# An antibody interface on the strands and loops of a Rieske domain

The site considered here, on a bacterial Rieske domain-containing protein, poses a problem of mixed chemistry. Exposed glutamates and backbone groups need polar partners if they are to give up water, while nearby tryptophan, histidine and proline rings offer surfaces for close packing. The binder, an antibody Fv, must accommodate both kinds of surface.

Target sequence: MPNAAFMFVKLASQSELPAEGEAKEFALGDKVICVANVNGVISAIDNVCLHRGGPLGQGTIEGDKLVCPWHGWQWDPKTGQAAHNPAAKLAIYPLKIENGEVMIEV

Starting design: VH: QVQLVQSGAEVKKPGASVKVSCKASGYTFTSYAMHWVRQAPGQGLEWMGRINPRSGNTKYAPRLQDRVTMTRDTSTSTVYMELSSLRSEDTAVYYCARTKYSSLLYWGQGTTVTVSS VL: DVVMTQSPLSLPVTLGQPASISCKSSQSLGPDDGPASLNWFQQRPGQSPRRLIYWVSILDSGVPDRFSGSGSGTDFTLKISRVEAEDVGVYYCMQFWLNMFTFGQGTRLEIK

Predicted complex (target, then binder):
Amino acid sequence: MPNAAFMFVKLASQSELPAEGEAKEFALGDKVICVANVNGVISAIDNVCLHRGGPLGQGTIEGDKLVCPWHGWQWDPKTGQAAHNPAAKLAIYPLKIENGEVMIEV
Amino acid sequence: QVQLVQSGAEVKKPGASVKVSCKASGYTFTSYAMHWVRQAPGQGLEWMGRINPRSGNTKYAPRLQDRVTMTRDTSTSTVYMELSSLRSEDTAVYYCARTKYSSLLYWGQGTTVTVSS
Amino acid sequence: DVVMTQSPLSLPVTLGQPASISCKSSQSLGPDDGPASLNWFQQRPGQSPRRLIYWVSILDSGVPDRFSGSGSGTDFTLKISRVEAEDVGVYYCMQFWLNMFTFGQGTRLEIK
């Protein structure tokens, strides 16, 4: 039987990426992906905060953590882990930049 | 080791503007928003807004957003808060503060602004 | 806007006795299944505010363990198990919502 494979799909142009210290929302079909830029390192995670569904791409960066704009839960954008409870995790998406395009594996 | 050092006291007339500075050290300046909080004599604390020093993006308290402007100079690790059209009720101590754990941990020493005729 | 209401506004306490300060928010700060952004500050006369507690109940480094915080939803409490002379000052709660902070009006603690 053929194995199911994940594939990289285009999320955005490299020019659309958030500036250092910022996060943005990106649509991908029916999903919304949060992209965070922490000291030049770009990470892609689910946009829906596990607390109450706050939109993480509208949040802020505090040091190396992404802060949900609603109730201020903090997330590590590289691992998807909540700062207060590492067992609480958001999905993260492998990301690469090829030929000026931001690609993520869904 | 985090240190926030503010500019000195100011005396202003009604209708003028004031610009208070806050110089940061002991951490990566551009990685944390800077907040401003004021306190009128004998009164409580009022959050005024914040600035992202990397981007310059701001969020202001609705009561003040038509009179407050926050800026920064990344080359000197300094944030500025300017309040225009001053009134006597703007007499207060103005604090800058930086967050940790989505809460204000590090505070400047405060800058007294007196608005009097 | 979220309104934070503290009670009492003035709290005279005998040395060595417990003290309790209430903070109520006009909207829920979240359920008790994770940290709410509810914070407590102490301001001694002539000084900048000092954070005591964040996320409802977590003491900052160097804060004596006679201080404790509790609560959920809209109702939160700061307790001092045995008041000492150095505890004189004004205590504020503060919350976070929509990238903004809001303080309670403060509770002045004095030794009677």

All structures and outcomes described here are computed, and none rests on a measured affinity. Binder residues carry the prefix HC (heavy chain) or LC (light chain), and unprefixed residues belong to the target. Numbering is sequential along each chain rather than following an antibody scheme. Each mutant is made from, and compared with, the working design, the best variant up to that point.

## The heavy-chain loops and neighbouring CDR-L3

HC N52->L + HC Y101->D likely makes the Fv a tighter binder than the starting design. In CDR-H2, the asparagine's hydrogen bond to the G21 backbone gives way to leucine packing against T60. In CDR-H3, aspartate keeps the backbone hydrogen bond that tyrosine makes to E62. Elsewhere, LC W55 gains contact with G72 and W73, while hydrogen bonds from HC S55 to E22 and from the HC K100 backbone to E62 disappear. Added packing may outweigh these losses, although neither replacement can be credited alone. Both enter the working design.

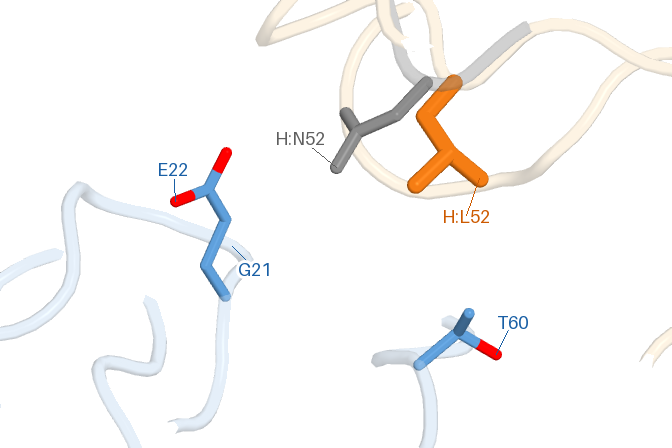
HC N52->L beside G21, E22 and T60, with the old side chain gray, the new one orange and target residues blue. Here and below, any dashes link polar atoms that lie close in one sampled model; the text goes by what most predictions agree on, which may be fewer bonds.

The HC S102->R + LC F96->K replacements sharply reduce predicted affinity. In the working design, the CDR-H3 serine hydrogen-bonds to E62, Q74 and the G72 backbone, and the CDR-L3 phenylalanine lies against P69 through G72. The mutant cannot be placed reliably, so it is only an inference that long, charged side chains fit these close quarters poorly.

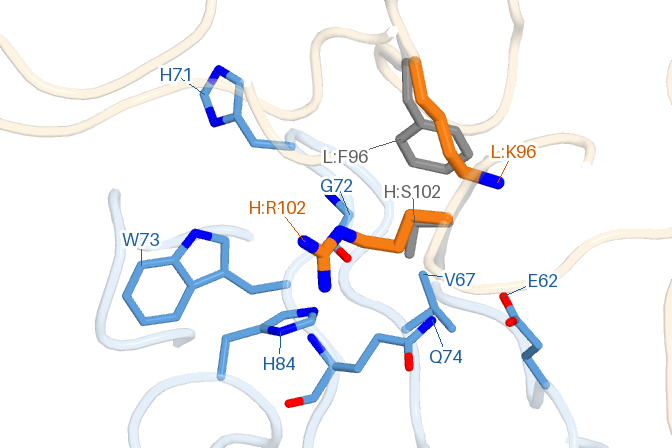
HC S102->R + LC F96->K, overlaid on the earlier pose near E62, H71, G72 and Q74.

Following HC S31->Y + HC N57->W, the complex is predicted to be far less stable. The CDR-H1 serine originally shares a backbone hydrogen bond with G63, and the CDR-H2 asparagine only grazes E22. Either aromatic ring might crowd the interface, but without a dependable pose the cause stays unresolved.

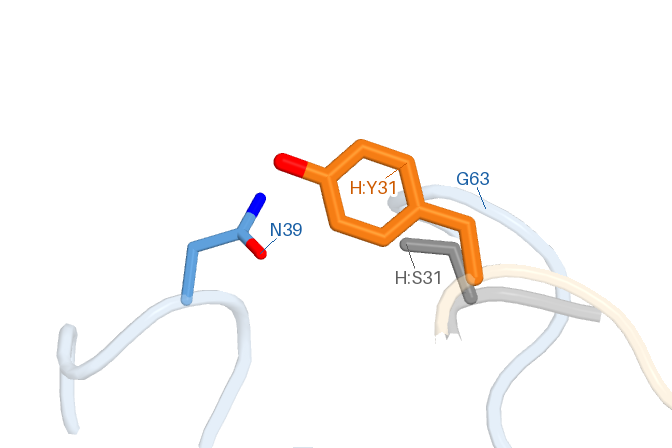
HC S31->Y, superimposed on the earlier pose beside N39 and G63.

## The flanking loops and their ring contacts

The computed outcome of LC P35->F is improved engagement of the target. This CDR-L1 position retains its backbone hydrogen bond to W73, and the phenyl ring now rests against W73, H84 and N85. The HC K100 backbone also regains its bond to E62. A broad aromatic face plausibly covers the target's rings better than proline does, and the replacement is carried forward.

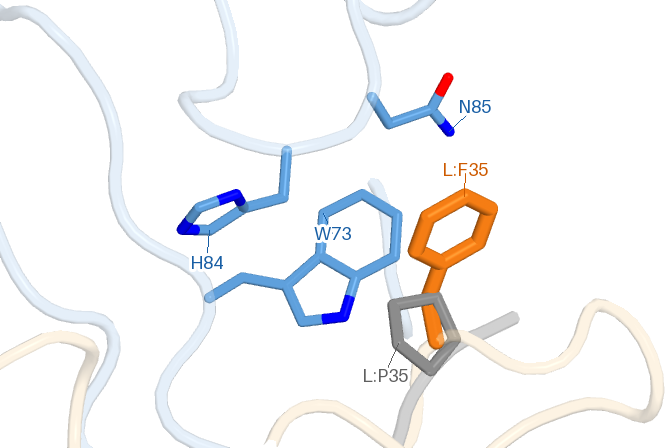
LC P35->F with W73, H84 and N85.

With HC Y32->Q, predicted affinity falls below that of the working design. The CDR-H1 tyrosine lies across E62 and G63, which glutamine hardly reaches. Backbone hydrogen bonds from HC K100 and HC S102 to E62, and from LC G30 to R52, also vanish, suggesting that the ring helps to seat other loops.

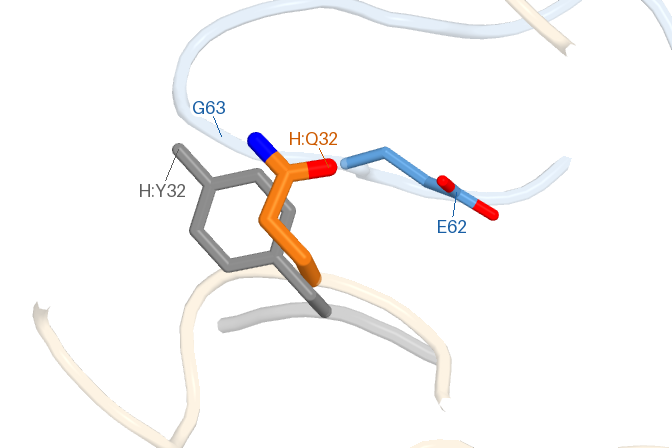
HC Y32->Q beside E62 and G63.

The modelled verdict on HC R54->S + LC F96->L is reduced binding. Serine forfeits the CDR-H2 arginine's salt bridge and packing with E20, while leucine only brushes W70, H71 and G72, which phenylalanine covers along with P69. The LC G30 bond to R52 is lost too. Either the missing charge or the missing ring could account for the decline.

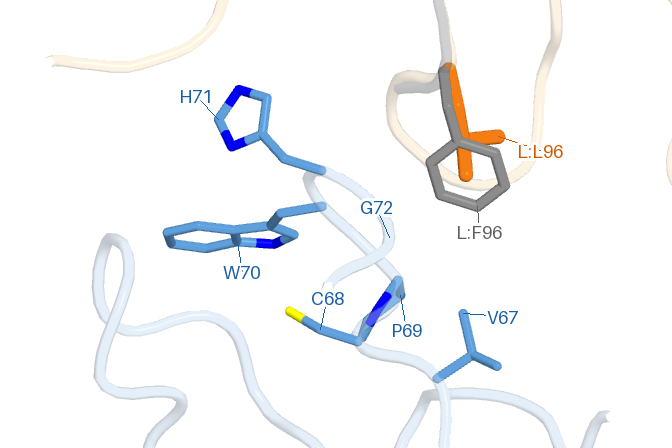
LC F96->L against the target segment from V67 to G72.

LC D33->S + LC N99->D likely leaves binding neither tighter nor looser. The first replacement removes a marginal CDR-L1 contact with W73. The second loses CDR-L3 packing against P69 but preserves the backbone hydrogen bond to it. These side chains appear to contribute little, and the pair is not adopted.

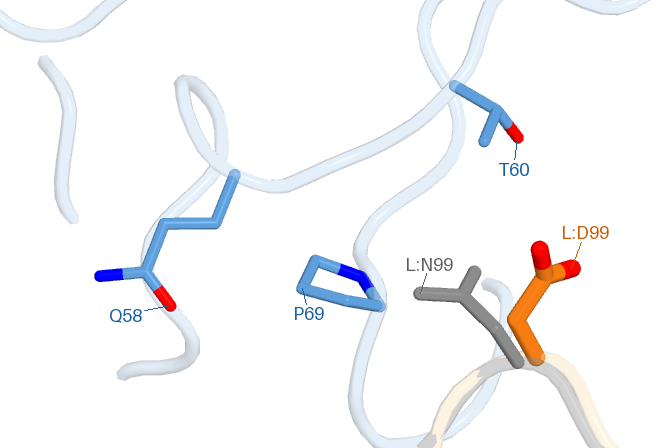
LC N99->D near Q58, T60 and P69.

## The surroundings of E62 and H71

The HC T99->S + LC L29->D replacements enhance predicted affinity. In CDR-H3, serine hydrogen-bonds to E62 where threonine merely leans against it. In CDR-L1, leucine's glancing contact with H51 and H71 is replaced by an aspartate that both packs against and hydrogen-bonds to H71. Each change supplies a polar partner to a polar target residue, which may offset the loss of the LC G30 bond to R52. Both join the working design.

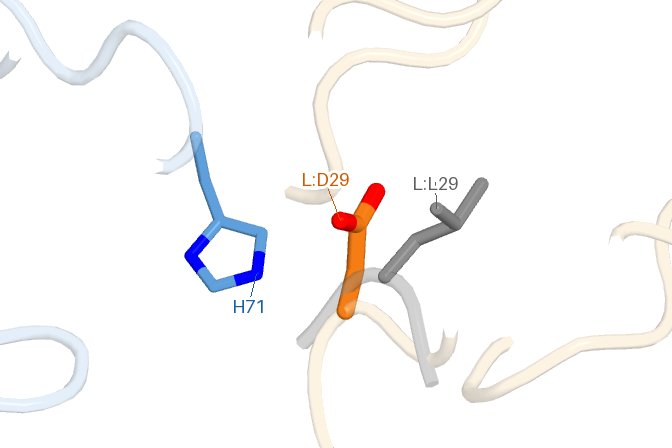
LC L29->D next to H71.

Following HC S55->R + LC W55->S, the modelled complex is less stable. The CDR-H2 arginine turns a faint contact with E22 into a salt bridge and also reaches A19. Removing the CDR-L2 tryptophan, however, abolishes its packing against G72, W73 and H84. HC Y32 packing and the HC D101 backbone bond at E62 are lost as well, as is the HC S102 bond to Q74. The new ion pair apparently cannot compensate.

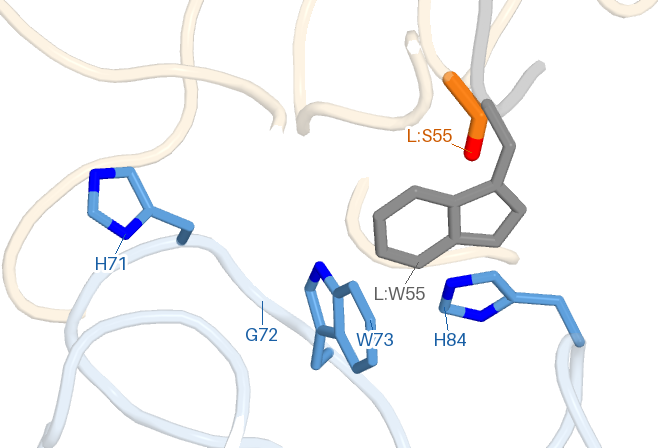
LC W55->S with H71, G72, W73 and H84.

The expected outcome of LC G30->I is a loss of engagement. The CDR-L1 glycine skims R52, and isoleucine skims both R52 and H71, so the contacts do not explain the result. The loop may need the backbone freedom of glycine.

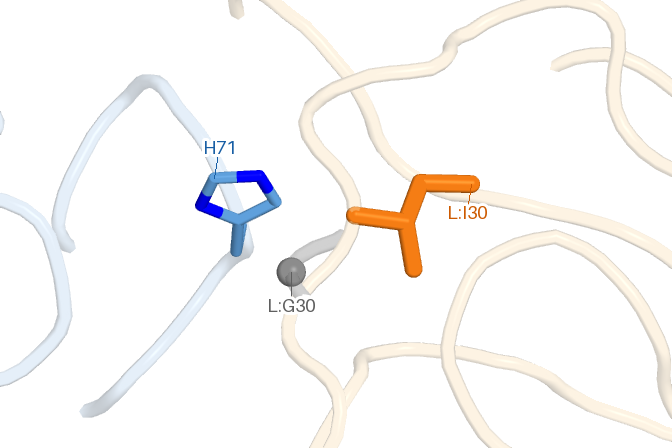
LC G30->I near H71, with the old binder laid onto the new pose.

With HC S99->P + LC D29->L, computed affinity is diminished. Proline still touches E62 but has no hydroxyl or backbone amide hydrogen to offer it, and leucine returns to a loose association with H51 and H71. The hydrogen bonds to E62 and H71 disappear together, which supports the value of the polar pair without separating its members.

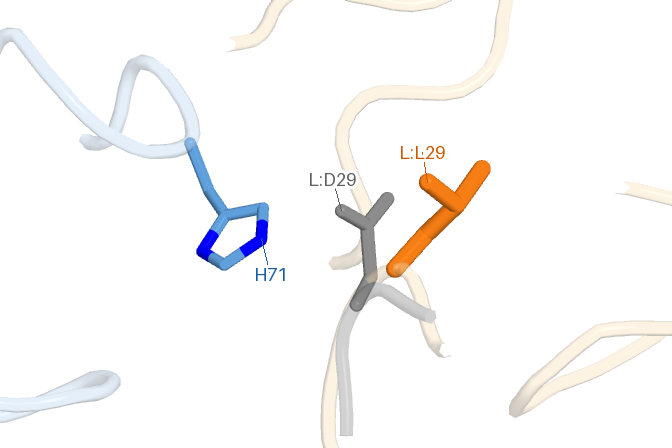
LC D29->L beside H71.

The predicted verdict on HC S102->D is greatly reduced binding. Serine sits against G72 and hydrogen-bonds to its backbone and to Q74, whereas the aspartate mutant has no trustworthy pose. A carboxylate cannot stand in for a hydroxyl as a donor, and it would bring negative charge close to E62. Together with the earlier mutant containing arginine here, this suggests a niche for a small, neutral, polar side chain.

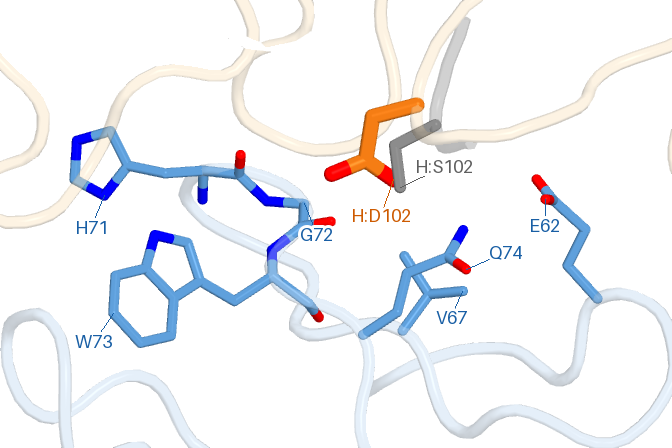
HC S102->D, overlaid on the earlier pose among E62, G72, W73 and Q74.

HC D101->E + LC S28->A likely makes the Fv a looser binder. The longer CDR-H3 acid loses the backbone hydrogen bond to E62 and only approaches E62 and Q74, while alanine gives up a slight CDR-L1 contact with H71. Disturbance of CDR-H3 is a plausible cause, though the pairing leaves this unproven.

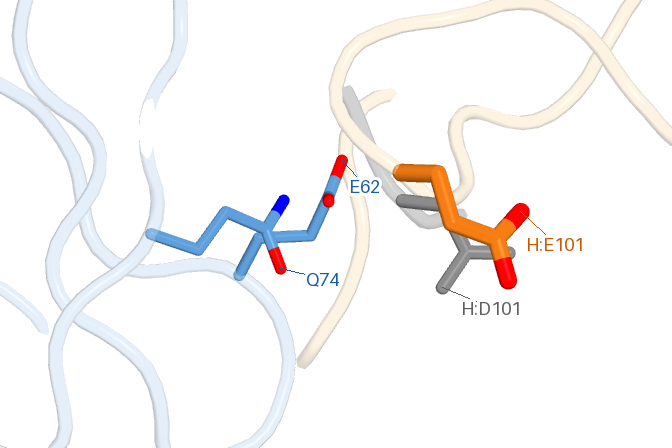
HC D101->E with E62 and Q74.

## The segment from P69 to W73 and the backbone at G63

The LC S37->V replacement enhances modelled affinity. The CDR-L1 serine scarcely meets H71, whereas valine settles against G72 and W73. Its neighbours adjust: LC W55 exchanges those same residues for A83, and LC F35 loses its backbone bond to W73. A compact hydrophobic group seems to suit this surface well enough to repay the rearrangement, and it is carried forward.

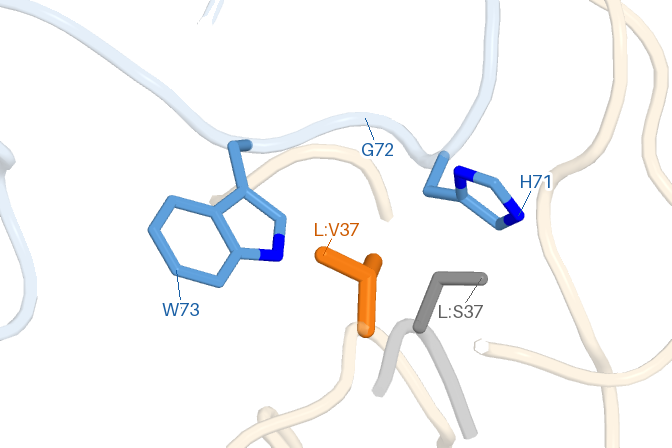
LC S37->V beside H71, G72 and W73.

Following HC S31->T, the complex is expected to be about equally stable. The backbone hydrogen bond with G63 persists, and LC P31 picks up contact with R52. A main-chain interaction presumably tolerates an extra methyl group, although the earlier mutant containing tyrosine cautions against assuming room for more. The working design keeps serine.

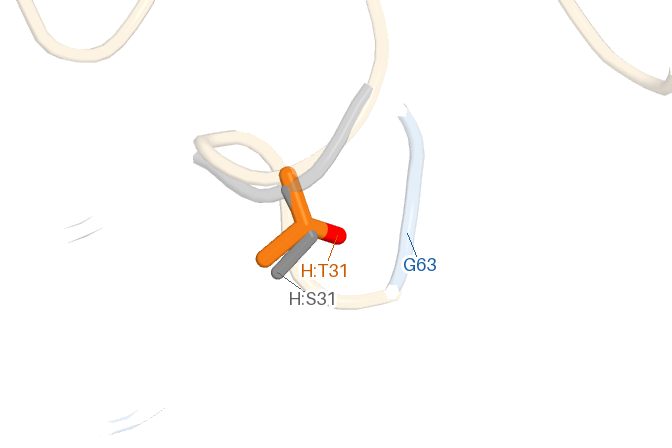
HC S31->T next to G63.

The computed outcome of LC S28->R + LC N99->T is essentially unchanged engagement. Arginine makes no lasting contact, and the backbone hydrogen bonds from LC S28 to H71 and from LC D29 to H51 are lost. Threonine reproduces the asparagine's packing and backbone bond with P69. The lost bonds seem dispensable in this context, and the pair is not carried forward.

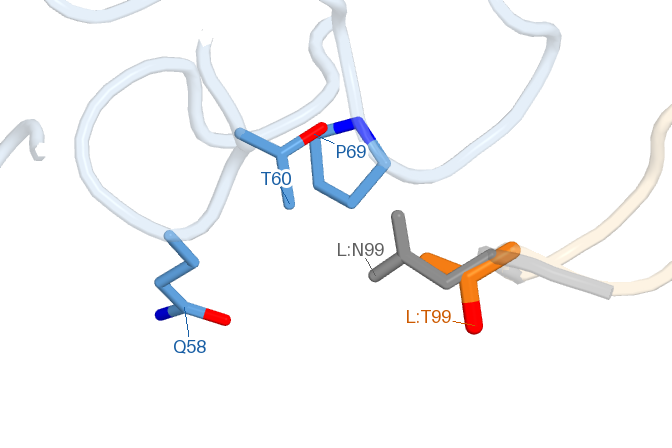
LC N99->T near Q58, T60 and P69.

With LC F96->A, predicted affinity drops far below that of the working design. Phenylalanine spans V67, P69, W70, H71 and G72, while alanine retains only faint contact with W70 and H71. HC S99 also ceases to pack against E62. This single replacement isolates the importance of the side chain, and the mutants containing lysine or leucine are consistent with a preference for its aromatic ring.

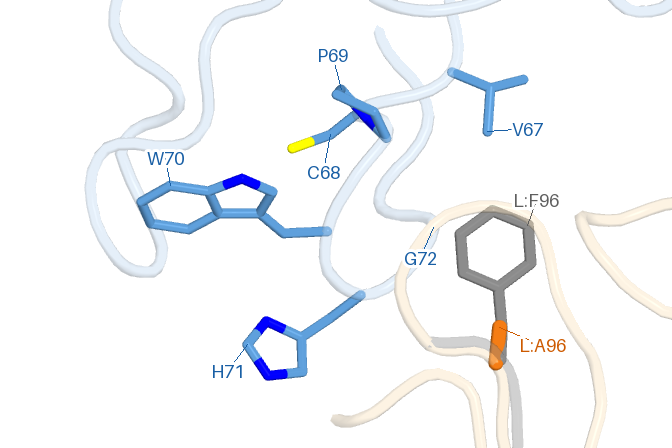
LC F96->A against the target segment from V67 to G72.

## The assembled interface

The best design overall combines HC N52->L + HC T99->S + HC Y101->D + LC L29->D + LC P35->F + LC S37->V. It is predicted to bind far better than the starting design, and its interface is modelled with confidence.

Final sequence: VH: QVQLVQSGAEVKKPGASVKVSCKASGYTFTSYAMHWVRQAPGQGLEWMGRILPRSGNTKYAPRLQDRVTMTRDTSTSTVYMELSSLRSEDTAVYYCARSKDSSLLYWGQGTTVTVSS VL: DVVMTQSPLSLPVTLGQPASISCKSSQSDGPDDGFAVLNWFQQRPGQSPRRLIYWVSILDSGVPDRFSGSGSGTDFTLKISRVEAEDVGVYYCMQFWLNMFTFGQGTRLEIK

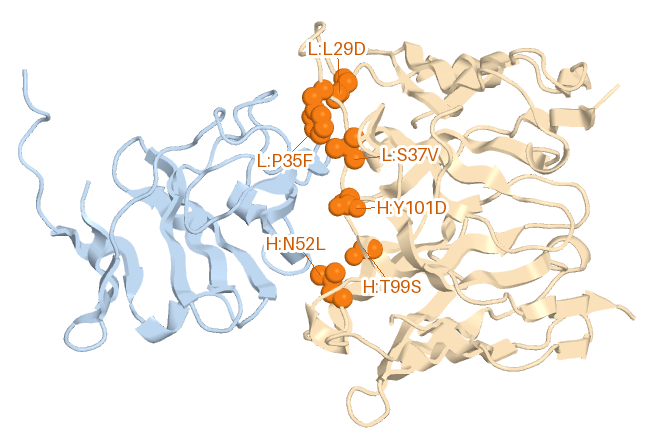
The whole final complex, with the target pale blue, the binder pale orange and side chains that differ from the start as orange spheres.

On the light chain, the predictions favor hydrophobic coverage of the target's rings. LC F96 lies across the segment from V67 to G72, the aromatic LC F35 meets W73 and H84, and the compact LC V37 fits against G72 and W73. LC W55 adds contact with A83 and H84, although its removal is tested only in a pair. LC W97, which is never varied, covers W70 and H71.

On the heavy chain, the predictions favor a close polar fit around E62, with small hydroxyl residues at HC S99 and especially HC S102, backbone bonds from CDR-H3, and the ring of HC Y32 alongside. Paired mutants also support retaining HC L52 and HC D101, the positive HC R54 opposite E20, and the short acid LC D29 beside H71. HC S31 and LC N99, which bond through their backbones, accept modest changes.

The changes to avoid, on these predictions, are placing charge at HC S102, removing the rings of LC F96 or HC Y32, putting a bulky branched residue at LC G30, and introducing large aromatics at HC S31 and HC N57 together.